Shaping a minibinder against a bacterial TlpA family protein

Target, a bacterial TlpA family protein disulfide reductase: MTSLFKRISFLCLFLSSIGFSLQHFQLPWMNAQGEGVISYNSQEYQDAVWVIETYFLGCPYCNDNAPKVNSLQNYFKNDERVQILDVGIDKKDSDYAEWIRRHNPNHPVLKDSARLLAKQLGTSVYPSTYVLDKNLNVVFKSSGDWSSKVETQIKDAVEKALER

Starting minibinder, 72 residues: MARFRDLSDEVKQALVDVLREQQGVSLAPDGDDDADDFLRDNFEPVAPELARRLREAGGEEFTEDVVARLLA

Backbone model:
């Protein structure tokens, strides 16, 4: 009796195992003056697929990668479900203004100075790139500057997540 | 096992250089806890190159085995 109930409970745990997903996030949406007048709230995007680039201003490969993130936004410009975000961990507002001046991102730049989102993602090195599905599950991760192979993998992960 | 913050300045700087040059990544400016988190899963490709650099700088005690124990 006990071993059978344990096996059934174990199978139910496997069948009901919840993939680890992030909590919805809300962060200041930074402008060219380094002000976060409005916030980005992930709950406002019910069918989104997110591409999150974590960065800080002094990160050499983050700066090298920034134009590639702009190109990715252009690639997906006709699909509003695709939400590409720069998530910065810099503490000074002026560092966000400098990032925007330097790279002219065509996508939101979010202030994560307390590392609320970075800690949920488990970011330990920069840059790190994440693709999240609409349920906030991480379906792709890479670290470092994007090679052509990584760019293709990001696009494929986004397109797969869009099809559910 | 050694925490990143407890490593000597010379070992810390060499590790930061290896992460940047070998792995193409950077730690945050105040990222001591991040270093420990990254190394927990990634010390194996880092340790041989770190040992090589430390020995070339005159630290002959830094064999790959010694460095692997420091990082693991």
């Amino acid at each position: 009796m006990t071993s059978l109930f344990k096996r059934i409970s174990f199978l139910c745990l496997f069948l009901s195992s919840i993939g680890f997903s992030l909590q919805h996030f809300q962060l200041p949406w930074m402008n060219a003056q380094g002000e976060g007048v409005i916030s980005y709230n992930s709950q406002e995007y019910q069918d989104a697929v997110w591409v999150i680039e974590t960065y800080f201003l002094g990160c050499p490969y983050c700066n090298d990668n920034a134009p590639k993130v702009n190109s990715l936004q252009n690639y997906f410009k006709n699909d509003e479900r695709v939400q590409i975000l720069d998530v910065g961990i810099d503490k000074k507002d002026s560092d966000y203004a400098e990032w925007i001046r330097r790279h002219n991102p065509n996508h939101p730049v979010l202030k994560d100075s307390a590392r609320l989102l970075a800690k949920q993602l488990g970011t330990s090195v920069y840059p790190s790139t994440y693709v999240l599905d609409k349920n906030l599950n991480v379906v792709f991760k890479s670290s470092g500057d994007w090679s052509s192979k990584v760019e293709t993998q990001i696009k494929d992960a986004v397109e797969k997540a869009l099809e559910r | 096992m050694a925490r990143f913050r407890d490593l000597s300045d010379e070992v810390k700087q060499a590790l930061v250089d290896v992460l940047r040059e070998q792995q193409g990544v950077s730690l945050a400016p105040d990222g001591d806890d991040d270093a420990d988190d990254f190394l927990r899963d990634n010390f194996e490709p880092v340790a041989p190159e770190l040992a090589r650099r430390l020995r070339e700088a005159g630290g002959e005690e830094f064999t790959e085995d010694v460095v692997a124990r420091l990082l693991a």

The site is formed mostly by target loops. It offers the aromatic rings of F56 and Y126, the nonpolar V125, the positive charges of K91 and R115, and the small polar S124 and S143. The binder meets it with its second helix and the loop leading into it.

All structures here are computer models, and every outcome is a prediction drawn from them, not a measurement. Each step mutates the parent sequence, meaning the best design so far.

Step 1 makes S26Q and P29S in the binder loop. Both original residues rest on target F56, and S26 forms a backbone-to-backbone hydrogen bond with target Y126. Predicted binding is much weaker, and the variant has no reliable placement. A longer side chain at 26 or the loss of proline's rigidity may unsettle the loop.

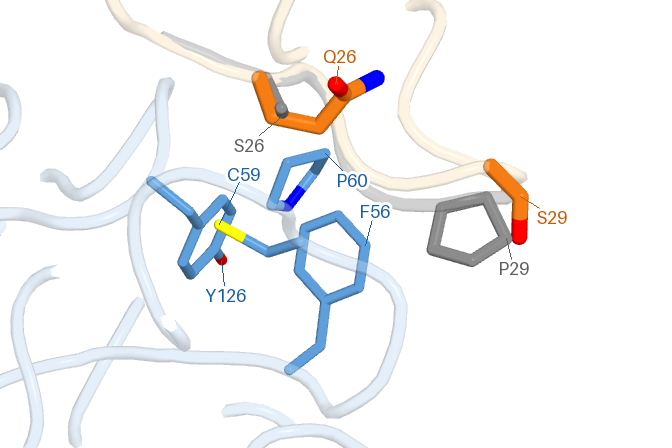
S26Q and P29S near target F56 and Y126, with old side chains gray, new ones orange and target residues blue. Throughout, dashed lines are the polar contacts of just the one model drawn; some don't hold up in repeat predictions, and the text doesn't count them.

Step 2 combines V16F and S26F. V16, in the first helix, has no steady target contact, while S26 lies against F56. The modelled interaction gets much weaker, with no dependable binding position. A ring may not fit where serine sat, although F16 could also disturb the binder's fold.

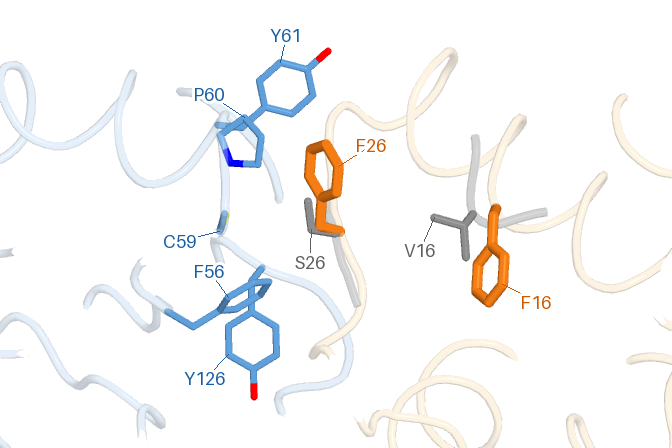
S26F and V16F with target F56, Y61 and Y126.

Step 3 tests D34F in the second helix, where the aspartate forms a salt bridge with target R115 and touches S124. The mutation is expected to hurt. F34 lies against target R115, K119 and S124, but a neutral ring cannot pair with a charge, and the added packing apparently does not repay the loss.

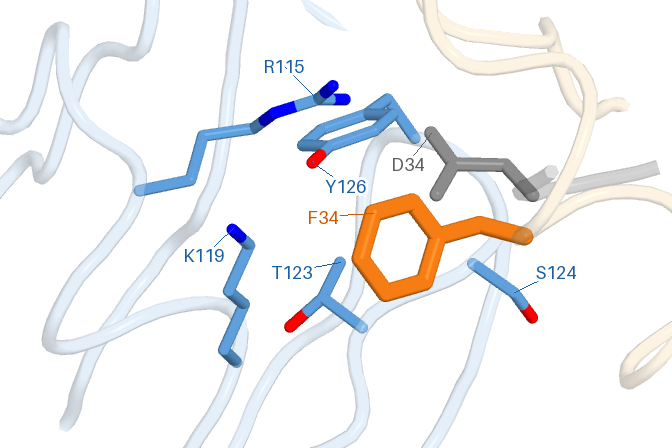
D34F beside target R115, K119 and S124.

Step 4 introduces Q23L and F43H, in the first and second helices. Neither original residue holds a steady contact with the target. Predicted binding is stronger, and this variant becomes the parent sequence. The new residues make no steady contact either. Elsewhere, binder R20 reaches target P60, S26 reaches C59 and the G31 backbone hydrogen-bonds to R115, while D34 loses its salt bridge. The effect seems indirect and cannot be assigned to either mutation.

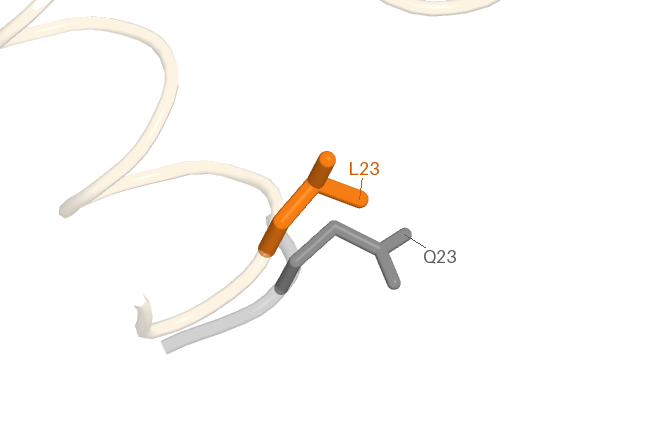
Q23L, with no target residue close enough to draw.

Step 5 pairs L27F with F38V. Loop residue L27 only grazes target F56, S124, V125 and Y126, and F38, in the second helix, presses on V125. Together they are expected to hurt badly, and the model cannot place the binder with confidence. Valine may be too short to cover V125, or the new ring may crowd the loop.

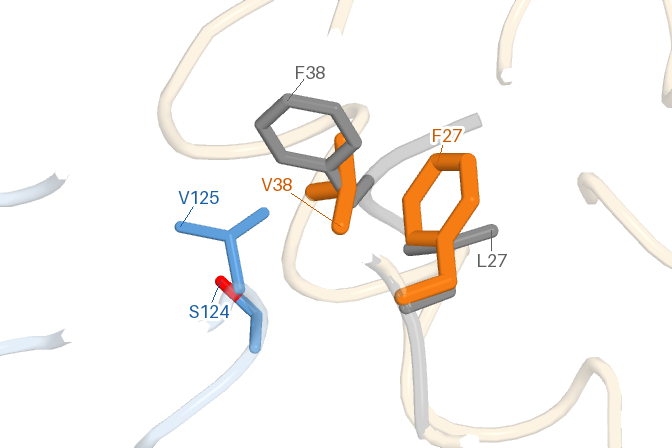
L27F and F38V near target S124 and V125.

Step 6 makes A28P, at a loop alanine that lightly brushes target F56, I89, R115 and Y126. The modelled interaction gets stronger, and the mutation is carried forward. P28 nestles against F56, R115 and Y126, the P29 backbone gains a hydrogen bond to R115, and the D34 salt bridge returns. The R20–P60 and S26–C59 contacts disappear, as does a salt bridge from binder D30 to R115. Proline probably supplies nonpolar surface for the aromatic rings while stiffening the loop in a suitable shape.

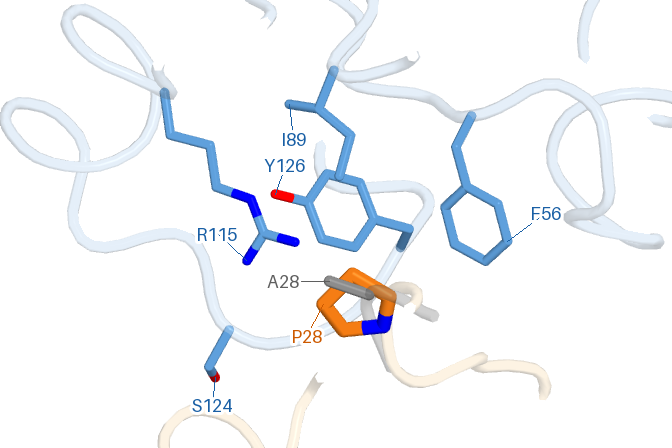
A28P among target F56, R115 and Y126.

Step 7 brings together D34E, D37A and A68L. D34 pairs with R115 and touches S124, D37 skims S124, and A68, in the third helix, has no steady contact. These mutations are expected to help, and all enter the parent sequence. E34 keeps the aspartate's partners, A37 still skims S124, and L68 makes no steady contact, so the contacts do not explain the gain. Glutamate's longer reach could matter, as could the greater helix preference of glutamate and alanine over aspartate.

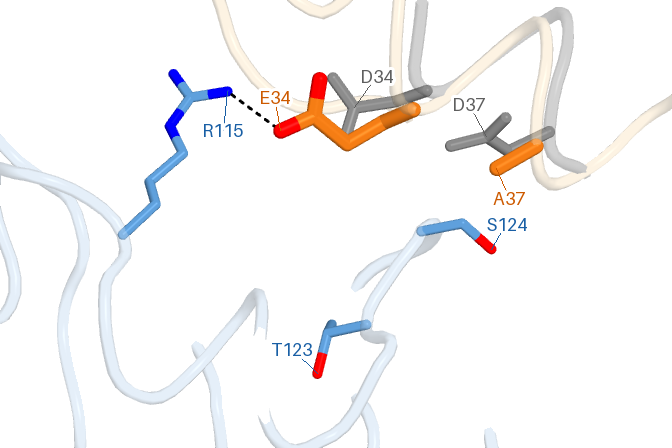
D34E and D37A beside target R115, T123 and S124.

Step 8 tries V25A, at a loop valine that sits against target V125 and S143. Predicted binding is weaker. A25 keeps V125 but loses S143, and although binder L19 now touches V125 and G24 makes a backbone hydrogen bond with target D145, these do not compensate. Alanine probably leaves this spot underfilled.

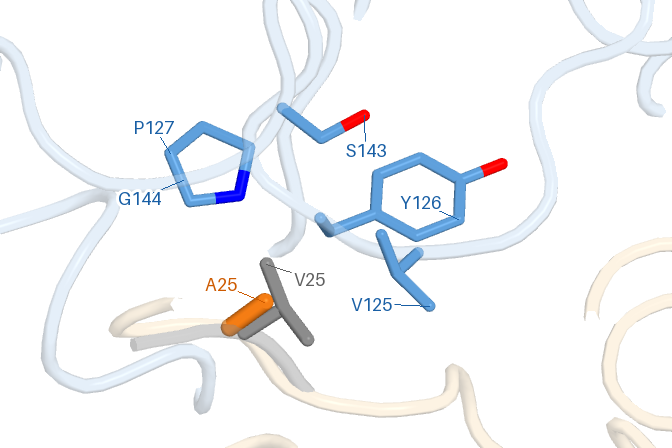
V25A near target V125 and S143.

Step 9 combines V25A with L27G, changing the valine that meets V125 and S143 and a leucine in slight contact with F56, S124 and V125. The modelled interaction gets much weaker, and no convincing placement emerges. Because V25A alone costs less, L27G appears to add harm. Leucine may support the loop's shape, whereas glycine leaves it floppy.

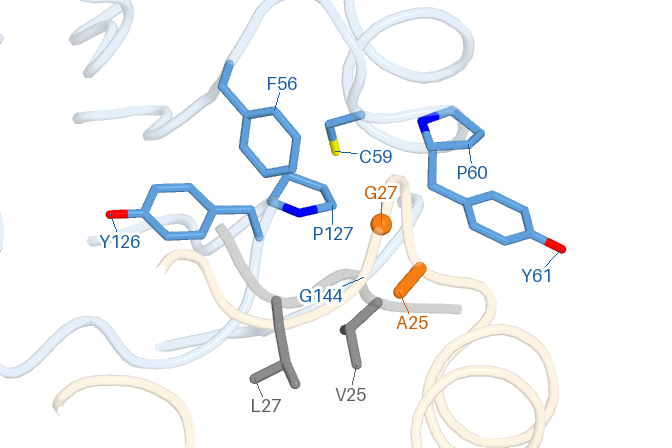
V25A and L27G, laid onto the earlier design's pose, with target F56, Y126 and P127.

Step 10 makes S26L, P28M and A37L. S26 and P28 both contact F56 and Y126, P28 also meets R115, and A37 grazes S124. Predicted binding falls sharply, and the binder's position becomes uncertain. Larger, more flexible side chains may spoil the loop's close fit, though no single mutation can be blamed.

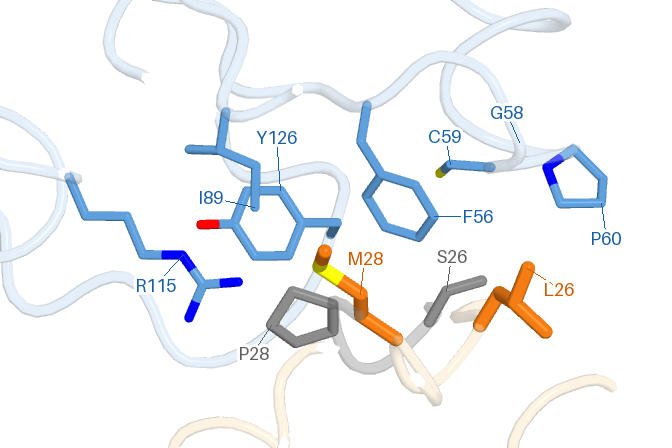
S26L and P28M near target F56, R115 and Y126.

Step 11 tests V25F and F38Y. Both original residues lean on target V125, and V25 also on S143. The pair is expected to hurt considerably. F25 keeps both partners and adds target G144, and Y38 stays on V125, so lost contacts are not the explanation. The ring at 25 may be too bulky, or tyrosine's hydroxyl may be ill suited to a nonpolar patch.

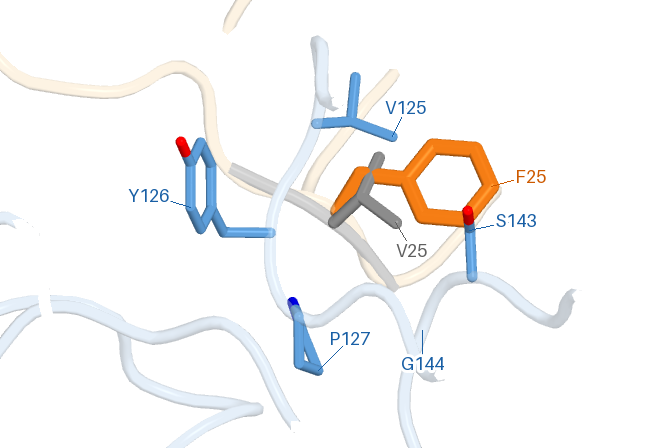
V25F beside target V125, S143 and G144.

Step 12 makes R69A in the third helix, where the arginine has no steady target contact. Predicted binding is essentially unchanged, and the parent sequence is kept. A69 makes no steady contact either, consistent with a position that contributes little to the interface.

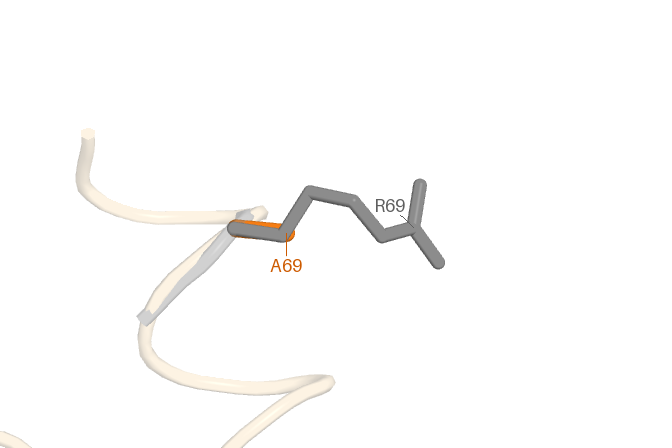
R69A, with the old binder laid onto the new pose and no target residue close enough to draw.

Step 13 introduces P28W and P29L. Both prolines rest on F56; P28 also meets R115 and Y126, and the P29 backbone bonds to R115. The modelled interaction becomes far weaker, leaving no trustworthy arrangement of the complex. Larger hydrophobic side chains probably cannot replace the compact shape and backbone restraint of the proline pair.

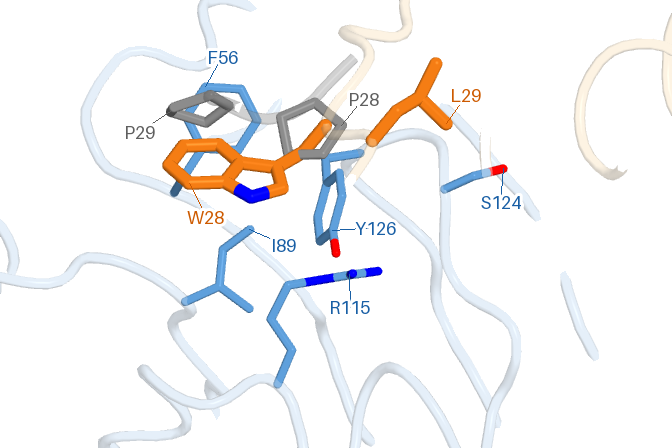
P28W and P29L near target F56, R115 and Y126.

Step 14 pairs R20E with F38L. R20, in the first helix, brushes target Y61, and F38 covers V125. Predicted binding is much weaker. E20 gains a hydrogen bond to Y61 that involves the backbone, L38 still meets V125, and S26 reaches C59, but P28 loses F56 and R115. The charge reversal or the smaller side chain at 38 may shift the binder enough to unseat this proline.

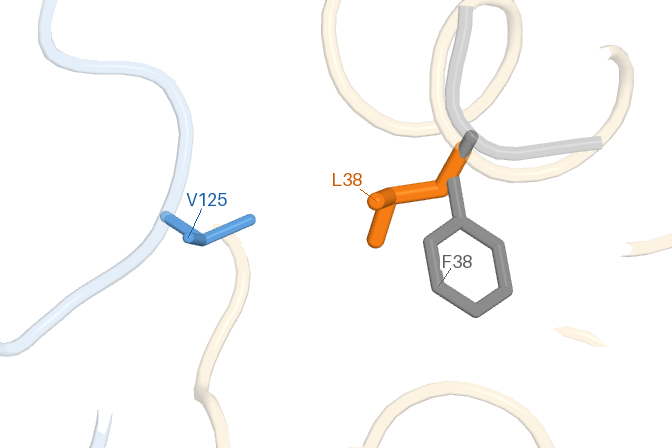
F38L beside target V125, with the old binder laid onto the new pose.

Step 15 combines L23T, S26V and P28A. L23 now lightly touches target G144, while S26 and P28 lie against F56 and Y126. The combination is expected to do substantial harm, and the model finds no settled position for the binder. Undoing A28P probably contributes, but earlier designs dock with alanine there, which also casts suspicion on the branched side chains at 23 and 26.

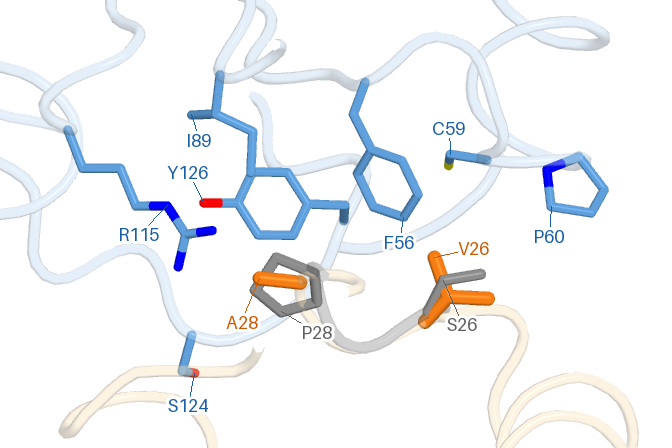
S26V and P28A near target F56, R115 and Y126.

Step 16 makes E34R, at the glutamate that pairs with R115 and touches S124. The modelled interaction gets much weaker. R34 lies against target K119, G122 and S124, binder D32 takes up a salt bridge with R115, and P28 loses F56. A positive charge is probably unwelcome near R115 and K119, in keeping with the smaller penalty for a neutral ring in step 3.

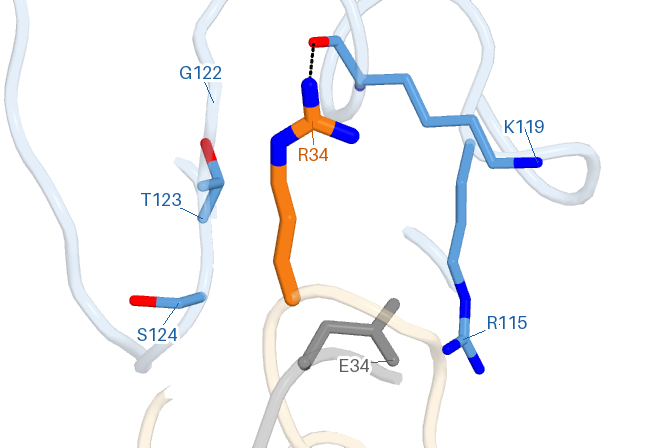
E34R among target R115, K119, G122 and S124.

The best design overall is the one from step 7, carrying Q23L, A28P, D34E, D37A, F43H and A68L. Its interface is modelled with confidence, and its predicted binding is much stronger than that of the starting design.

Final sequence: MARFRDLSDEVKQALVDVLREQLGVSLPPDGDDEADAFLRDNHEPVAPELARRLREAGGEEFTEDVVLRLLA

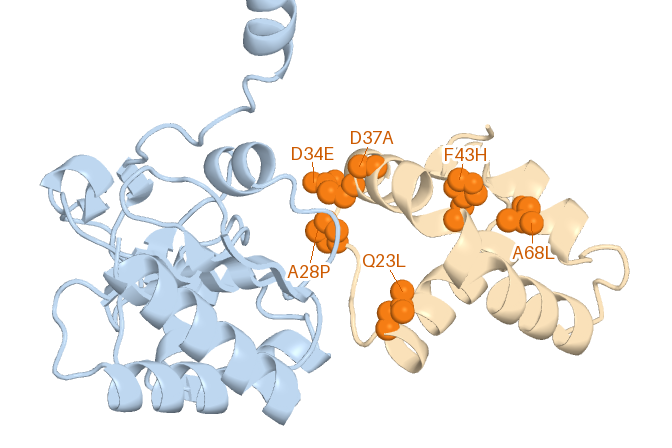
The final complex, with the target pale blue, the binder pale orange and side chains that differ from the start as orange spheres.

Against this target, the predictions favor a compact, stiff loop laid over F56 and Y126. Binder P28 contacts both rings and R115, and P29 adds packing on F56 and a backbone hydrogen bond to R115. S26 rests on F56 and bonds to the Y126 backbone. Keeping this serine small looks prudent, since every variant that enlarges it loses a reliable placement, although each carries other mutations too.

Around target V125, the predictions favor valine at binder position 25 and phenylalanine at 38, the latter supported only by combined mutations. Position 34 is best served by an acid facing target R115, with glutamate in the best design. The changes to avoid are a positive charge or an aromatic ring at 34, alanine at 25, glycine at 27, and bulky replacements in the loop from 25 to 29.